Side-chain preferences of a minibinder against an NtrC family regulator

A phenylalanine, set among aliphatic side chains on a helix, marked the site examined here on an NtrC family transcriptional regulator from Enterobacteriaceae. Variants of a 66-residue, two-helix minibinder were each compared with the best design up to that point, called the reference. All structures and all shifts in binding were computed predictions, and none was checked by experiment.

Target sequence: MLSLLTPDLSNAERRLEMERSAMRFISALTMESIINHISVLNPQRILKEMEGVFNHLTSSLSLKPSRQVTLRFLIHCCCMVERIVINRKPLQMALESQPNLDARAFSVIKSAFLPIEDAYAIRLSDAEYFYIYELLYS

Starting binder sequence: GPSRPQRLYEALFSRIVAIQLDFADKLMALLLTSDGGPASRREFERLFRRNRRRFRRAIAAYRAAL

Structure prediction before any mutation:
């Protein structure tokens, strides 16, 4: 169970740490449950890898994501990788033109997933990257 | 538009996110008000049981619709 109180922290700092701990716990529980019902991937490994990608992206893009965005990213990306590994095909959707697309952010997202693509011997389509972009900037 | 499997996946995804965010809110509320006694432990256990049931129902509905 989470350790929610530490000495020497302000009340506001304790609440923030408790929120982060609860979100990590909920994310891990959610991923373990989803992967165990739907998946052939190792749920702890893929979740750790996606947390790494997420932390890199939020740092590199200076994002302050909500709890909803954080959970949606982790669940989506873990399920996305499993789906592509199982089906050997990414989801193919009609690309929607995005005239306000930040090309640097899009490139950062693609670069962040290169190690994942290599590790799982998969390729994400541009449609998958557009979905992740929209999710992060939602 | 998106295929039926894609629509079902997105519906499951949205439902799971909603379930788990509600769980996070209730867990936070319980942790902030808990005194560690037996009544708090039973409330905690009920919260986890309810969450597990909702999660399993969402997965079962998705599988049945495939």
């Amino acid at each position: 169970m989470l350790s929610l109180l530490t000495p020497d922290l302000s009340n506001a700092e304790r609440r923030l740490e408790m929120e982060r701990s609860a979100m990590r716990f909920i994310s891990a529980l959610t991923m373990e449950s989803i992967i165990n019902h739907i998946s052939v991937l190792n749920p702890q490994r893929i979740l750790k890898e996606m947390e790494g990608v997420f932390n890199h992206l939020t740092s590199s893009l200076s994002l302050k994501p909500s709890r909803q965005v954080t959970l949606r990213f982790l669940i989506h990306c873990c399920c996305m990788v499993e789906r592509i590994v199982i089906n050997r095909k990414p989801l193919q959707m009609a690309l929607e033109s995005q005239p306000n697309l930040d090309a640097r952010a899009f490139s950062v997202i693609k670069s962040a997933f290169l190690p994942i693509e290599d590790a799982y011997a998969i390729r994400l389509s541009d449609a998958e990257y557009f979905y992740i972009y929209e999710l992060l900037y939602s | 538009g998106p295929s039926r499997p894609q629509r079902l996946y997105e519906a499951l995804f949205s439902r799971i996110v909603a379930i788990q965010l509600d769980f996070a809110d209730k867990l936070m509320a319980l942790l902030l008000t808990s005194d560690g006694g037996p009544a708090s432990r039973r409330e905690f256990e009920r919260l986890f049981r309810r969450n597990r049931r909702r999660f399993r129902r969402a997965i079962a509905a998705y599988r049945a619709a495939l």

The first design combined F13→Y/N51→L/F55→M, with one mutation in the binder's first helix and two in its second. The starting binder could not be placed reliably on the target, so the original residues had no assignable partners. The design ranked worse. Its placement was also uncertain, leaving no contacts to explain the result.

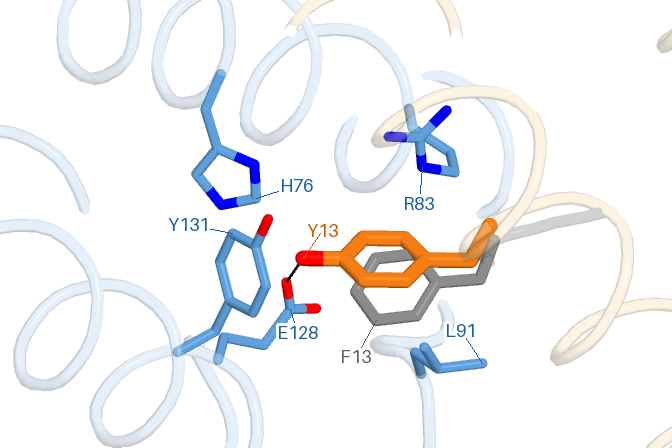
Binder mutation F13→Y near target H76, L91 and Y131, with the earlier binder overlaid on the new pose, the old side chain in gray, the new one in orange and target residues in blue. Here and below, any dashes link polar atoms that lie close in one sampled model; a bond that most other predictions lack is treated as absent in the text.

Q20→N/L32→V/R63→T shortened two side chains in the first helix and one near the end of the second, again at positions with no defined contacts. Predicted binding was weaker than for the starting binder. The complex remained unresolved, and no single mutation could be held responsible.

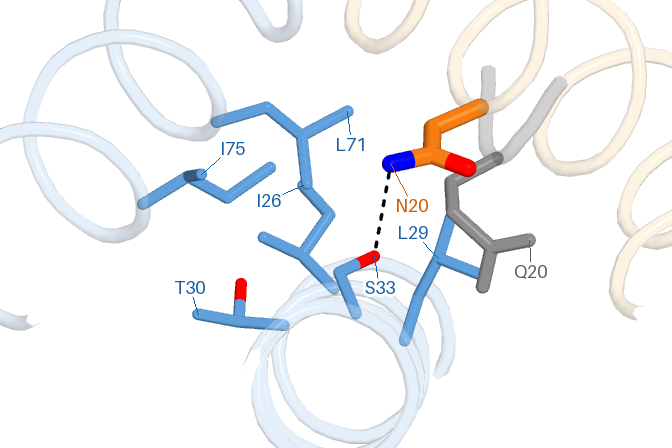
Binder mutation Q20→N with target I26, T30 and L71.

A24→F replaced a methyl group in the first helix, whose partners were likewise unknown, with a large aromatic side chain. The ranking was essentially unchanged. No dependable binding mode emerged, and the starting sequence remained the reference.

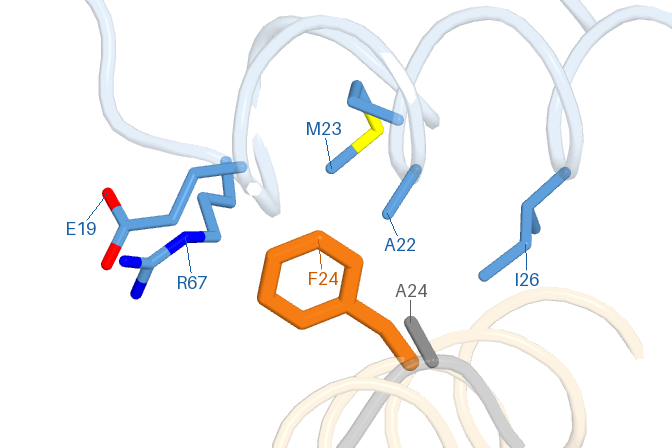
Binder mutation A24→F among target E19, A22, M23, I26 and R67.

F13→L exchanged a first-helix aromatic residue, still without assignable contacts, for a smaller aliphatic one. Predicted binding was far stronger. The binder now took up a well-defined position, with its L13 resting against target R72 and I75. Leucine probably fitted beside the isoleucine and the hydrocarbon stem of the arginine more easily than a rigid ring, a reading consistent with the earlier tyrosine design. This design became the reference, and L13 was carried forward.

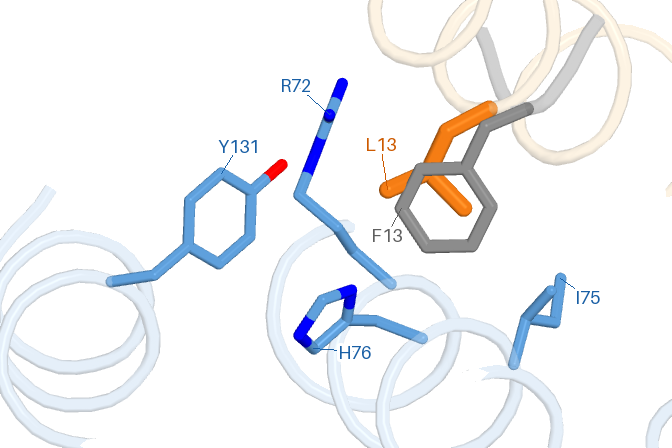
Binder mutation F13→L beside target R72, I75, H76 and Y131.

One helical turn along, V17→L enlarged a binder residue that lay against target Q68, L71 and R72. This design ranked far worse, and the binder could no longer be positioned with confidence. The space against that target helix seemed to suit a compact valine, and the longer leucine may have held the two surfaces apart.

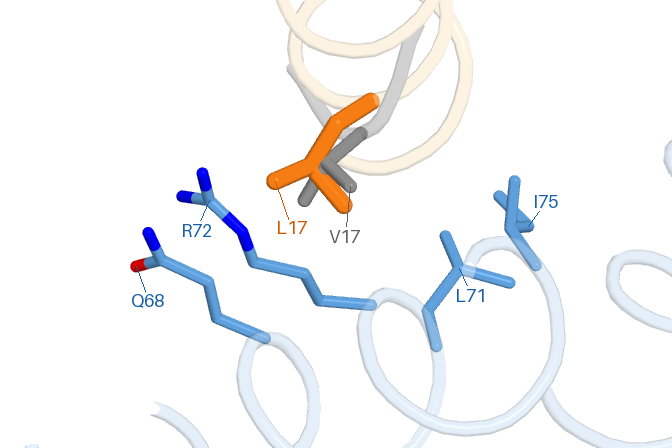
Binder mutation V17→L facing target Q68, L71, R72 and I75.

L31→I moved the branch point of a side chain late in the first helix, where it contacted target M18. Predicted binding stayed about the same. Isoleucine still met M18, although binder Y9 lost its packing against target H76. Either aliphatic shape apparently served beside the flexible methionine, and the reference kept L31.

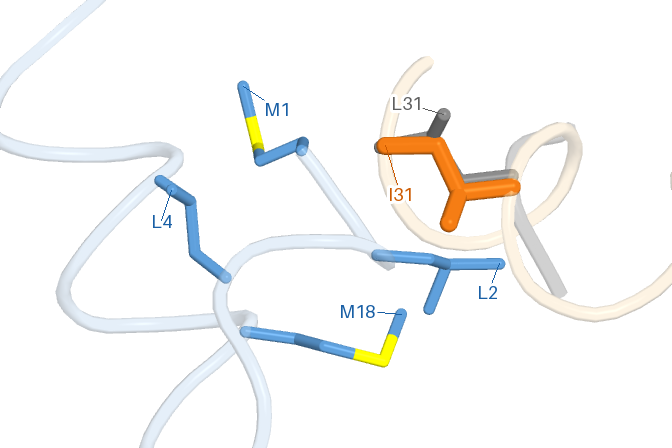
Binder mutation L31→I with target M1, L2, L4 and M18.

In the second helix, F44→V removed a ring that made no persistent contact with the target. The design ranked level with the reference. Valine found no lasting partner either, suggesting that the position contributed little in this background, and the mutation was not retained.

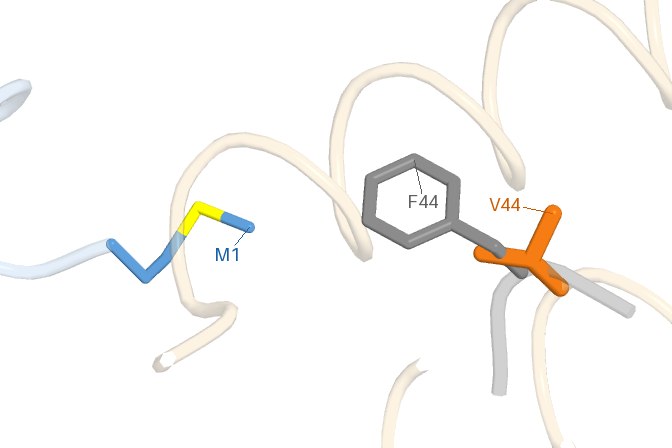
Binder mutation F44→V shown with target M1.

Y9→R altered a first-helix tyrosine that both leaned on target H76 and formed a hydrogen bond to it. The result was much weaker predicted binding. Arginine made no steady contact with the target, so both interactions were gone. A flexible, charged chain was presumably a poor substitute for a flat ring that held its hydroxyl in a fixed position.

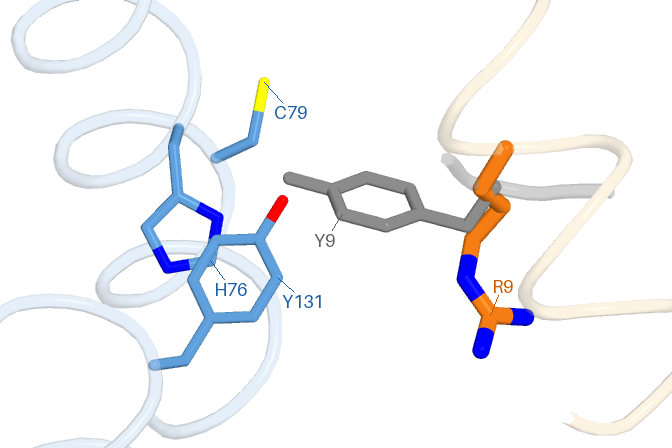
Binder mutation Y9→R near target H76, C79 and Y131.

D25→I/N51→E/F55→Y involved both binder helices. In the reference, binder D25 formed a salt bridge with target R67, binder N51 grazed target L29, and binder F55 covered target T30, S33 and I34. The design ranked far worse. The binder adopted a different pose, in which none of the new residues engaged the target consistently. Loss of the salt bridge or a new charge beside a leucine could have contributed, but the effects were not separable.

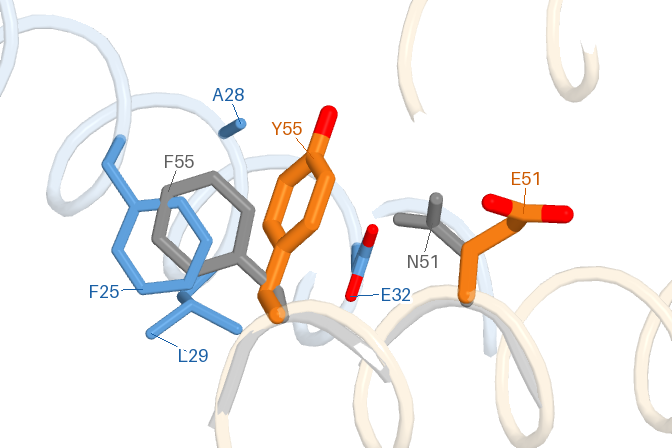
Binder mutations F55→Y and N51→E with target F25, A28, L29 and E32, the earlier binder being overlaid on the new pose.

D25→Y/L27→M/L32→V was confined to the first helix, where the original residues met target R67, F25 and M18, respectively. Predicted binding became far weaker. No reliable arrangement of the complex was obtained, so the contacts offered no explanation. Binder D25 and L32 had each been changed in an earlier unfavorable design, but never alone.

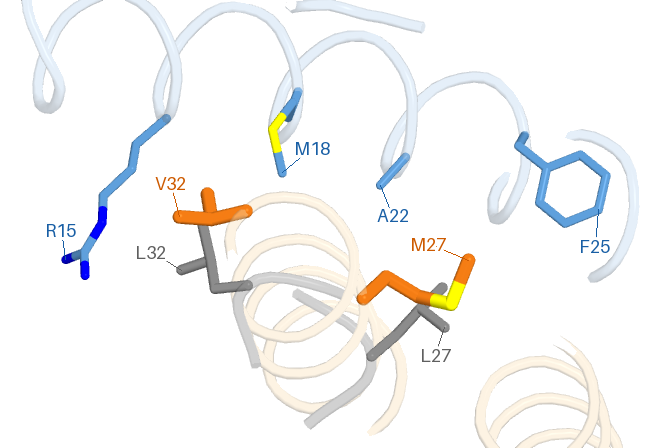
Binder mutations L27→M and L32→V alongside target R15, M18, A22 and F25.

E10→D/F48→Q/F55→N shortened an acidic residue in the first helix and replaced two rings in the second with amides. Binder E10 had formed a salt bridge with target R72, while also packing against and hydrogen bonding to target Y131. Binder F48 had contacted target F25, and binder F55 had lain across target T30, S33 and I34. The combination ranked better. Binder D10 kept only the hydrogen bond to target Y131, Q48 still reached target F25, and N55 just brushed target T30 and S33. Elsewhere, binder Y9, L13 and I16 gained packing against target Y131, H76 and I75, respectively, while binder L21 and L27 lost theirs against target M23 and F25. Closer seating of the early part of the first helix may have outweighed the losses, although no single mutation could be credited. All three passed into the new reference.

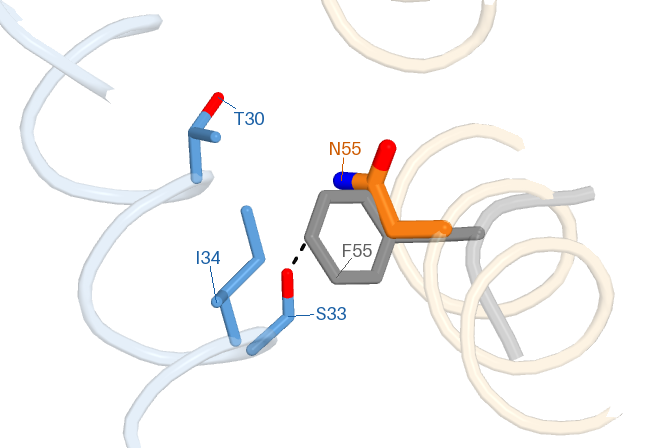
Binder mutation F55→N beside target T30, S33 and I34.

Q48→V placed a small hydrophobic residue where the newly introduced glutamine touched target F25. There was no appreciable change in predicted binding. Valine contacted both F25 and L29 of the target, without evident benefit. The position appeared to accept polar and nonpolar side chains alike, and Q48 stayed in the reference.

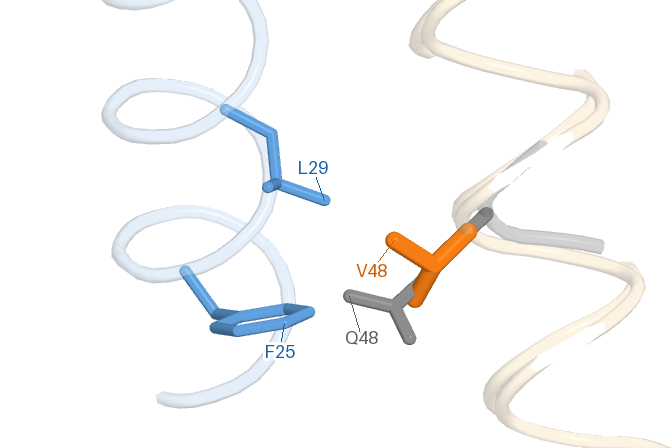
Binder mutation Q48→V with target F25 and L29.

A24→F was then made in the current reference, where the alanine had only glancing contact with target M23, I26 and R67. Predicted binding was stronger. The ring lay against target E19, A22, M23, I26 and R67, probably filling space that alanine had left open. Binder Q20, L27 and Q48 also gained contact with target L71, I26 and L29, respectively. The salt bridge between binder D25 and target R67 disappeared, suggesting that it was dispensable here. The same mutation had been neutral in the starting binder, so its benefit seemed to depend on a helix that was already well seated. This design became the reference.

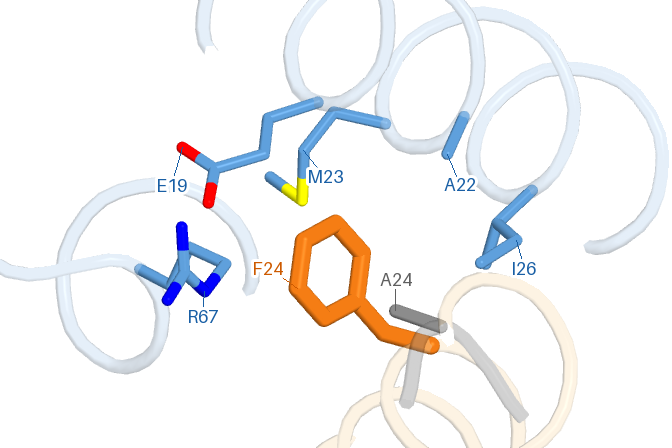
Binder mutation A24→F with target E19, A22, M23, I26 and R67.

At the neighboring position, F23→W enlarged a binder ring that sat against target F25, I26 and L29. The design ranked worse. Tryptophan kept those partners, but binder Q48 lost contact with target F25, and binder N51 and R52 lost contact with target L29. The bulkier indole may have pushed the second helix away from this patch.

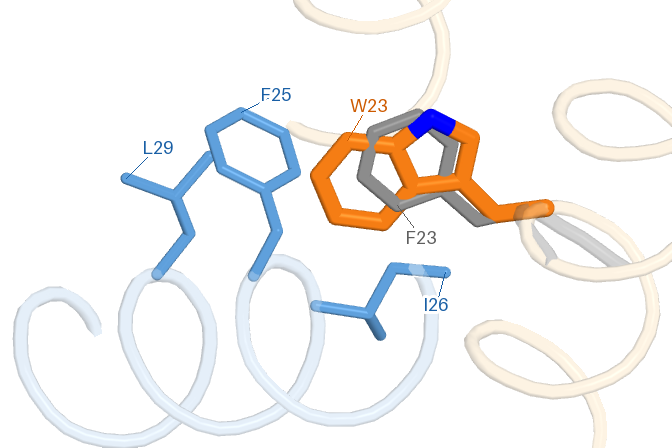
Binder mutation F23→W facing target F25, I26 and L29.

M28→D introduced a short acidic side chain where a first-helix methionine extended along target R15, M18 and E19. Far weaker binding was predicted. Aspartate only skimmed target R67, and binder F24 exchanged its contact with target E19 for one with target L71. Binder Q20 and F23 also parted from target L71 and L29, respectively. The likely costs were lost nonpolar packing and a negative charge placed near the target's glutamate.

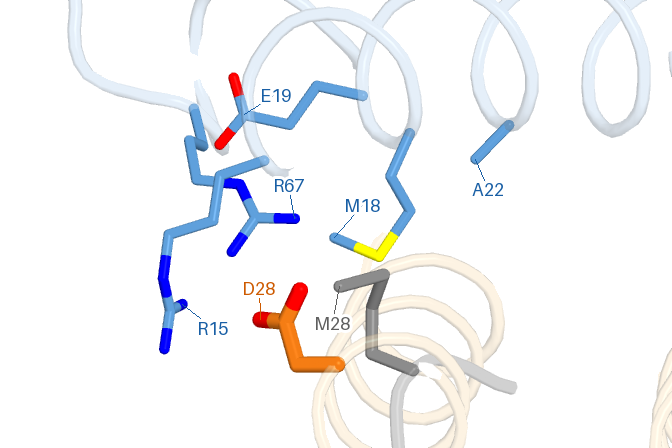
Binder mutation M28→D among target R15, M18, E19, A22 and R67.

I59→N put an amide late in the second helix, where isoleucine had rested on target I34. It ranked much worse than the reference. Asparagine held no stable contact with the target, and the interface rearranged. Binder I16 met target I34, and binder Q20 traded its packing against target I26 and L71 for a hydrogen bond to the I26 backbone. Binder L27 also left target I26, while binder R63 approached the similarly charged target R88. The isoleucine pair had probably anchored this end of the binder.

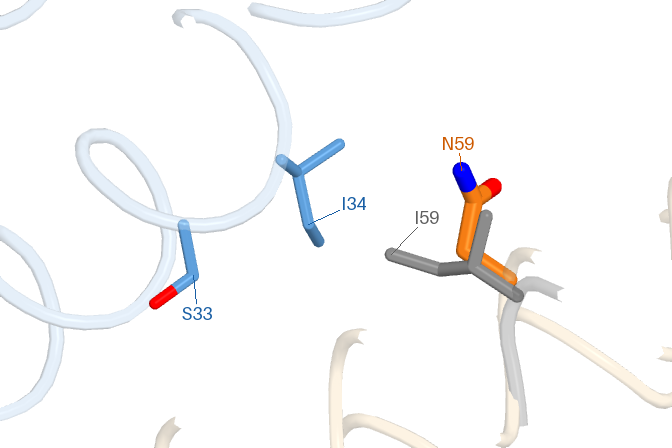
Binder mutation I59→N next to target S33 and I34.

The best design overall carried E10→D/F13→L/A24→F/F48→Q/F55→N. It ranked far better than the starting binder, and its interface was predicted with confidence.

Final binder sequence: GPSRPQRLYDALLSRIVAIQLDFFDKLMALLLTSDGGPASRREFERLQRRNRRRNRRAIAAYRAAL

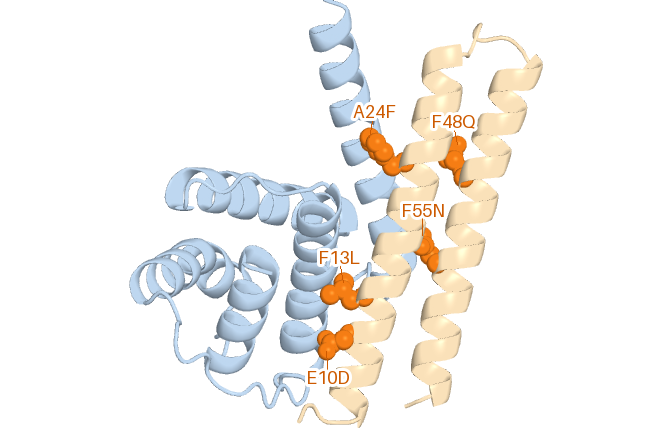
The whole final complex, with the target in pale blue, the binder in pale orange and the side chains that differ from the start as orange spheres.

Taken together, the predictions favored a largely nonpolar first helix with side chains closely matched in size to the target surface. The preferred binder residues were tyrosine at position 9 against target H76, leucine at 13 against target R72 and I75, and a compact valine at 17 against target Q68, L71 and R72. Further along, they were phenylalanine at 23 beside target F25, another at 24 over target A22, M23 and I26 once the helix was seated, and methionine at 28 along target M18. In the second helix, isoleucine at 59 was favored opposite target I34. Modelled polar links from binder D10, S14, Q20, R52 and R63 to target Y131, R72, T30, E32 and N36, respectively, accompanied this core, although none was tested in isolation. Binder positions 31, 44 and 48 tolerated the substitutions tried. The predictions argued against extra bulk at 17 or 23, an aromatic ring at 13, and charged or small polar replacements for the packing residues at 9, 28 and 59.